The binder covers a surface made of several of the target's strands, the loops and a helix beside them, and a pocket lined with both hydrophobic and charged side chains. The target is a bacterial nucleotidyl transferase of the AbiEii/AbiGii toxin family, and the binder is an 83-residue helical minibinder with an acidic tail.

Target sequence: MTNILRNNLFPKEIHTLLRTLSNVGFFDRSTLIGSWVMPIFQEIYHATYVLKTLDVDFAVHVAHSNSCLRADLEQIITSLGFVDYVSAGGVQKFSSGGYEVEFIAHRKGSRNDDAMQVREWNIVAQPLPLISLLLDFSEEALLDDFIIRYPVPEAFFIHKLIVAQKRRSPAKQSKDLEQCAVLMNILRDDPLLHIMESVRLGRGTKGHLRTSCTALNFPLHRLGL

Starting binder sequence: NEFAEQAEEVRQLLLAGADPEEALRMLEEIQLAARAYAREHGYTDETHEAKEAIIHAQYTATRLLIIRNGGSSGDDSDSDSDY

At the start, the binder's second helix lies near target E74 and D84. Its third helix runs from target Q117 and R119 to the stretch between V86 and G90, and its tail reaches the pocket around target L128 and V163. The structures and binding effects described here all come from computation, so they are presumably sensible estimates, but none has been measured.

Each design makes one or two substitutions in the working design, meaning the best binder so far.

## Design 1: Y83N

Y83N replaces the last residue of the tail, and computed binding goes down. The tyrosine rests against target I33, D57, I104, L128, H159 and V163, with backbone hydrogen bonds to D57 and K160. Asparagine only grazes target L128, V163 and R167, and binder S81 also loses its hydrogen bond to target E102. A small polar side chain probably cannot fill this largely hydrophobic pocket, and Y83 stays.

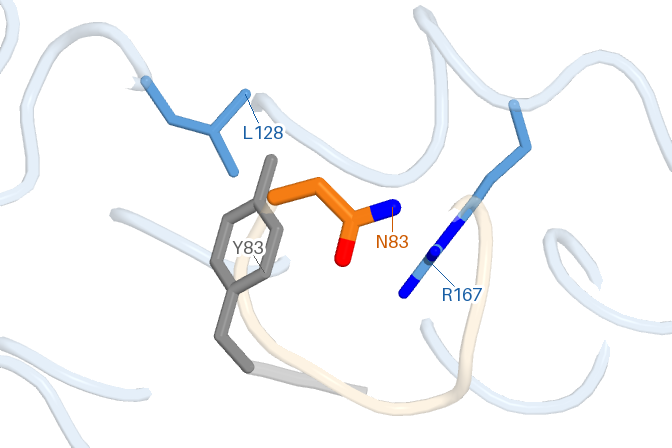
Y83N near target L128 and R167, with the old binder laid onto the new pose, the old side chain in gray, the new one in orange and target residues in blue. Throughout, dashed lines are the polar contacts of just the one model drawn; a bond that most other predictions lack is treated as absent in the text.

## Design 2: H48N

H48N, early in the third helix, is predicted to destabilize the complex severely. Histidine hydrogen-bonds to target Q117 through both side chain and backbone, and lies against target R119. With asparagine, the binder cannot be placed reliably. Since asparagine can also form hydrogen bonds, the missing ingredient may be the broad face of the ring. The working design keeps H48.

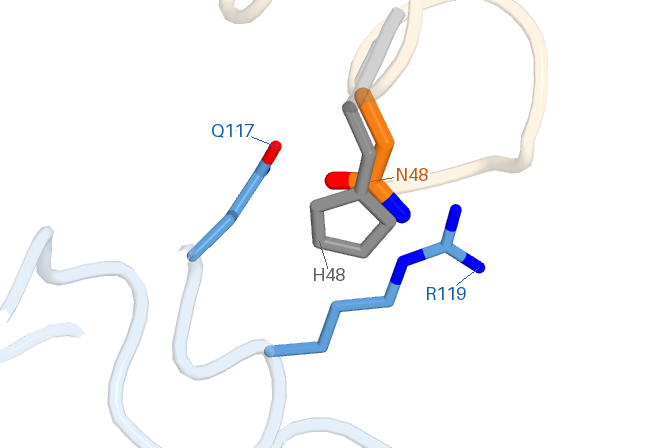
H48N with target Q117 and R119.

## Design 3: K51S

With K51S, one turn further along, computed binding drops sharply. Lysine forms a salt bridge with target E74 and hydrogen-bonds to both the backbone and side chain of target N122. The variant has no dependable bound structure, but serine is uncharged and presumably too short to reach these partners. The substitution is set aside.

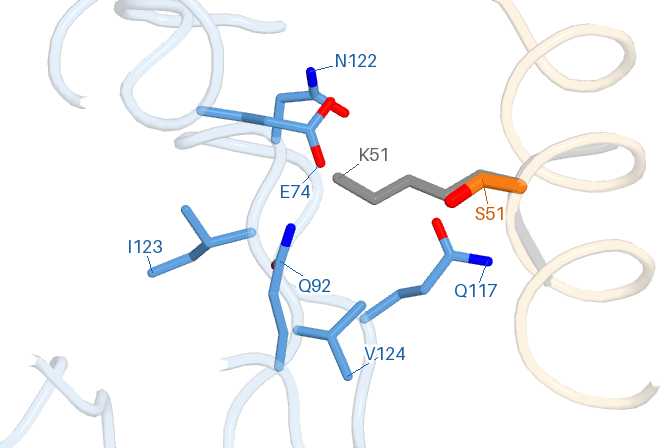
K51S laid onto the earlier design's pose, among target E74, Q92, Q117, N122, I123 and V124.

## Design 4: R63E and S81Q

R63E in the third helix and S81Q in the tail together lower computed binding. Binder R63 only brushes target A88, while binder S81 hydrogen-bonds to target E102 and, through its backbone, to target R167. The variant's position on the target is uncertain. Glutamine may be too long for the serine's place, or the charge reversal may be unfavorable, and a paired change cannot tell these apart. Neither is kept.

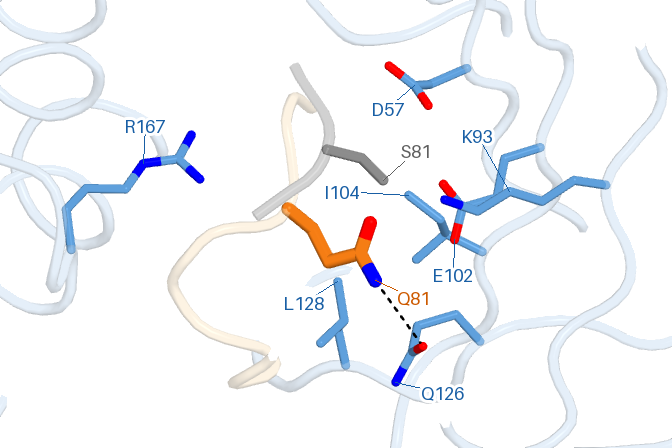
S81Q with nearby target residues, including D57, E102, I104 and R167.

## Design 5: D82N

D82N, in the tail, leaves computed binding essentially unchanged. Aspartate hydrogen-bonds to target S35 and T53, sits against target D55 and forms a salt bridge with target K175. Asparagine keeps these partners, with a hydrogen bond to K175 in place of the salt bridge, although binder S81 loses its bond to target E102. Removing a negative charge beside target D55 may offset those losses. With nothing gained, D82 remains.

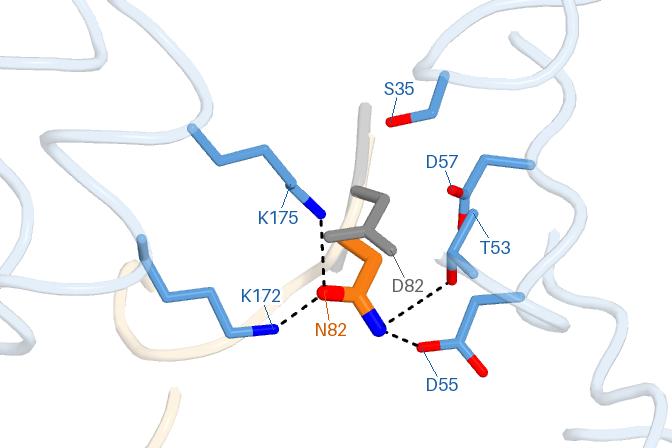
D82N with target S35, T53, D55, D57, K172 and K175.

## Design 6: H48W

H48W is predicted to stabilize the complex. The histidine's side-chain hydrogen bond to target Q117 disappears, but tryptophan spreads across target Q117, R119 and N122. Elsewhere, binder Y83 loses contact with target I33. Taken with H48N, this suggests that position 48 rewards a large flat surface. Even polar residues such as glutamine and arginine offer methylene groups and planar ends for a ring to lie on. W48 enters the working design.

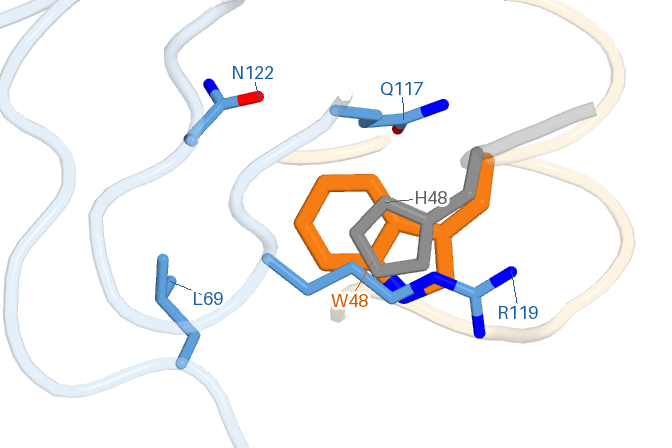
H48W with target L69, Q117, R119 and N122.

## Design 7: E52Y

Computed binding falls steeply with E52Y, in the third helix. Glutamate makes only glancing contact with target Q117, and the tyrosine variant settles into no trustworthy arrangement. Losing so slight a contact does not explain the drop. One possibility is that a second bulky ring, a turn away from binder W48, crowds the interface. E52 is retained.

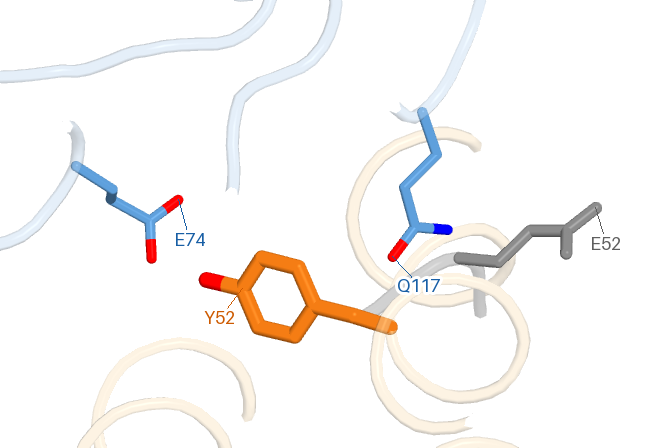
E52Y laid onto the earlier design's pose, with target E74 and Q117.

## Design 8: R35L

R35L, in the second helix, greatly destabilizes the predicted complex. Arginine lies along target E74 and forms salt bridges with both it and target D84. The leucine variant cannot be positioned with confidence. A shorter, hydrophobic side chain has no way to pair with the two carboxylates, which likely accounts for the loss. R35 stays.

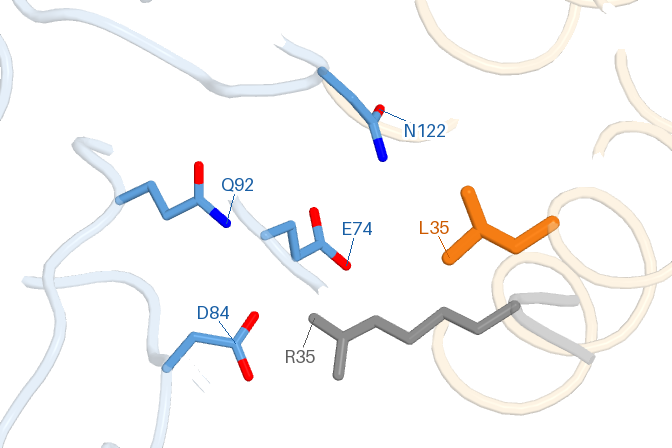
R35L with target E74, D84, Q92 and N122.

## Design 9: E28R

E28R reverses a charge in the second helix, and computed binding goes up. Glutamate has no consistent partner on the target, whereas arginine forms a salt bridge with target D84. The gain plausibly comes from replacing a like charge near this acidic patch with an opposite one long enough to reach it. R28 is carried forward with W48.

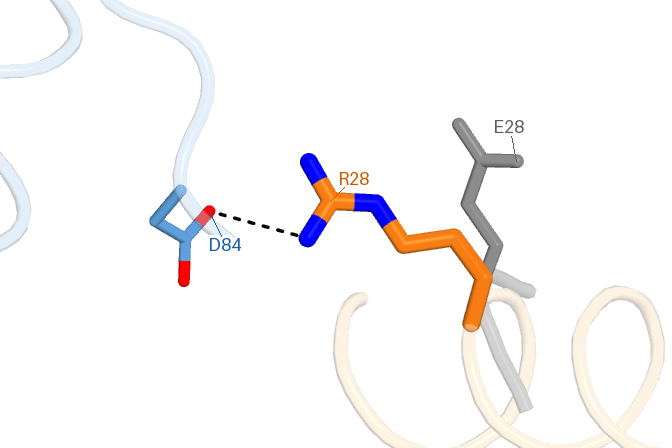
E28R with target D84.

## Design 10: K51S and Y59R

Combining K51S with Y59R, both in the third helix, is predicted to destabilize the complex. Position 51 trades its links to target E74 and N122 for a hydrogen bond to target Q117. Tyrosine 59 covers target A88, G89 and G90, while arginine meets target G90 and D114. Binder R39 also gains a salt bridge with target E74, and binder I55 a contact with target Q117.

The penalty is milder than for K51S alone, perhaps thanks to these new contacts. However, the working design has changed since then, so Y59R cannot be credited. Both substitutions are dropped.

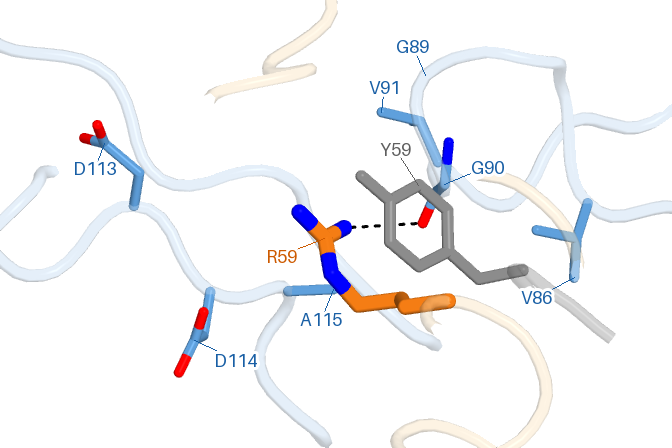
Y59R with surrounding target residues, including V86, G89, G90 and D114.

## Design 11: E52M and R63M

E52M and R63M put two methionines in the third helix, and computed binding goes far down. Binder E52 and R63 only skim target Q117 and A88, respectively, and the variant yields no reliable complex. The contacts do not explain the result, and either substitution could be responsible. The working design is unchanged.

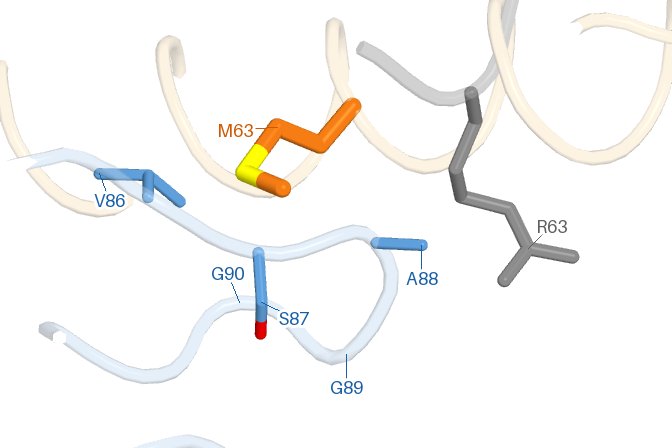
R63M laid onto the earlier design's pose, beside target V86 through G90.

## Design 12: E52L and Y59K

Computed binding rises when E52L is paired with Y59K. Leucine sits against target Q117, which glutamate hardly reaches. Lysine keeps the tyrosine's contacts with target G89 and G90 but gives up A88. Nearby, binder T62 gains contact with target S87, and binder R63 hydrogen-bonds to the backbone of target A88. Binder D82 regains a backbone hydrogen bond with target S35, while binder R39 and D80 stop resting on target Q75 and K172, respectively.

Leucine may supply useful packing, and the slimmer lysine may let the helix settle against the target loop, but their shares cannot be separated. Both join the working design.

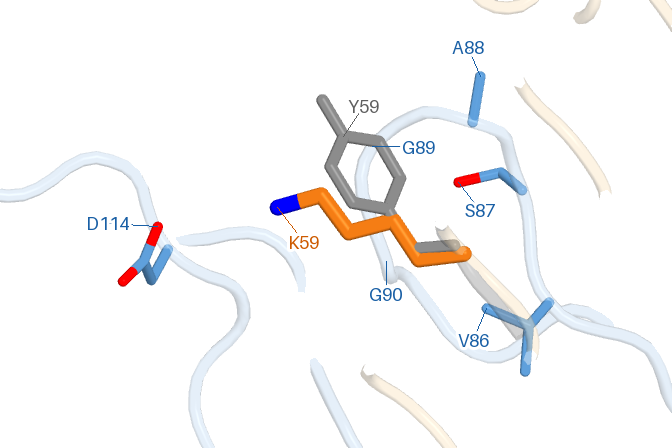
Y59K with target V86 through G90 and D114.

## Design 13: K51R

K51R preserves the positive charge, and computed binding goes down. Arginine keeps the lysine's salt bridge to target E74 and its hydrogen bonds to target N122, and adds packing against target Q117 and N122. Binder R39 also returns to target Q75. These contacts offer no clear reason for the decline, though the larger guanidinium group may fit less comfortably. K51 stays.

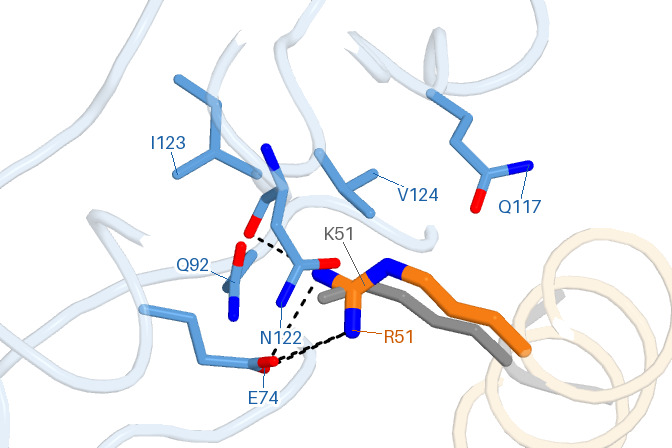
K51R with target E74, Q92, Q117, N122, I123 and V124.

## Design 14: K51S and T62N

K51S together with T62N is predicted to destabilize the complex strongly. Serine again exchanges the lysine's bonds to target E74 and N122 for a hydrogen bond to target Q117. Further along the third helix, asparagine reproduces the threonine's hydrogen bond to the backbone of target V86 and its contacts with target S87 and A88. Binder R39 picks up target Q75. K51S is the likelier cause, given its effect alone, although a cost from T62N cannot be excluded. Neither is adopted.

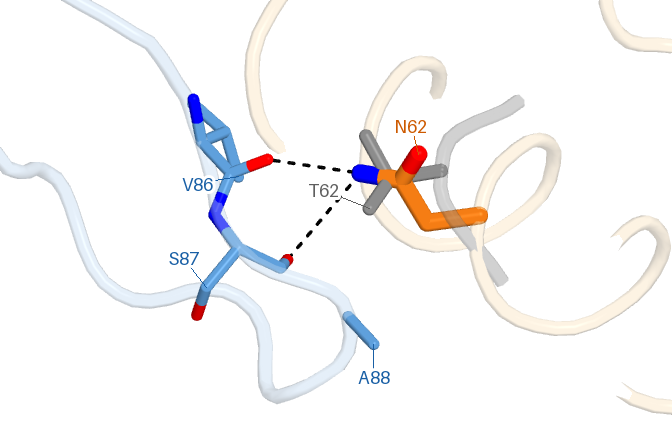
T62N with target V86, S87 and A88.

## Design 15: R28L

R28L brings a large fall in computed binding. The arginine's salt bridge to target D84 is no longer possible, and the binder's placement becomes uncertain. That bridge is probably only part of the explanation, because the earlier designs with glutamate here form a predicted complex without it. A hydrophobic side chain in these charged surroundings may carry its own cost. R28 is kept.

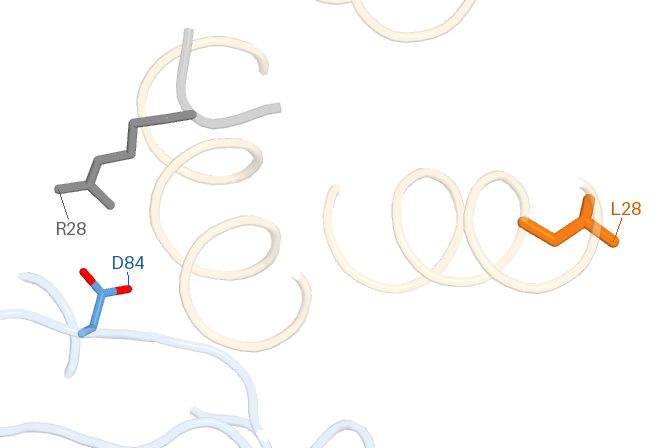
R28L laid onto the earlier design's pose, with target D84.

## The best design

Design 12 is the best of the series. It carries E28R, H48W, E52L and Y59K, and its computed binding is far above that of the starting binder.

Final binder sequence: NEFAEQAEEVRQLLLAGADPEEALRMLREIQLAARAYAREHGYTDETWEAKLAIIHAQKTATRLLIIRNGGSSGDDSDSDSDY

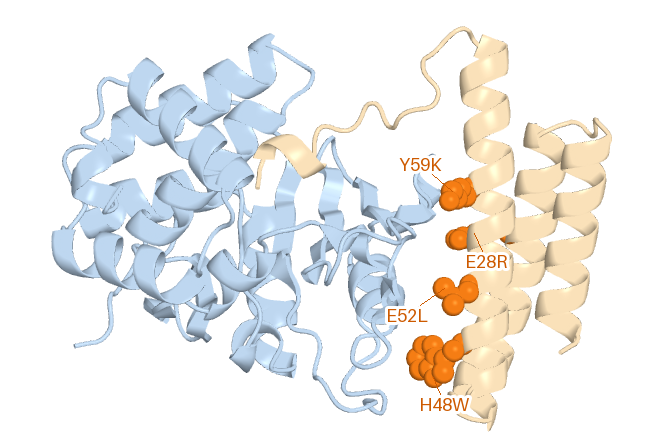
The final complex, with the target in pale blue, the binder in pale orange and side chains that differ from the start as orange spheres.

## What this target wants

The predictions favor positive charge facing target E74 and D84, supplied by binder R28, R35 and K51. At position 51, which also bonds to target N122, lysine does better than arginine. Over target Q117, R119 and N122, they favor a broad aromatic ring at binder position 48, with tryptophan ahead of histidine and asparagine far behind.

Binder L52 and K59 are favored as a pair, against target Q117 and the target's G89 and G90. Binder I55, Q58, T62 and R63 line the target stretch from V86 to G90, though none is tested alone. In the tail, the predictions prefer the aromatic Y83 in the hydrophobic pocket, while position 82 accepts either aspartate or asparagine.

The binder substitutions to avoid, on these predictions, are leucine at 28 or 35, serine at 51, asparagine in place of a ring at 48 or 83, and tyrosine at 52. Both designs that replace binder R63 also lose computed binding, so keeping it is prudent, even though each carries a second substitution.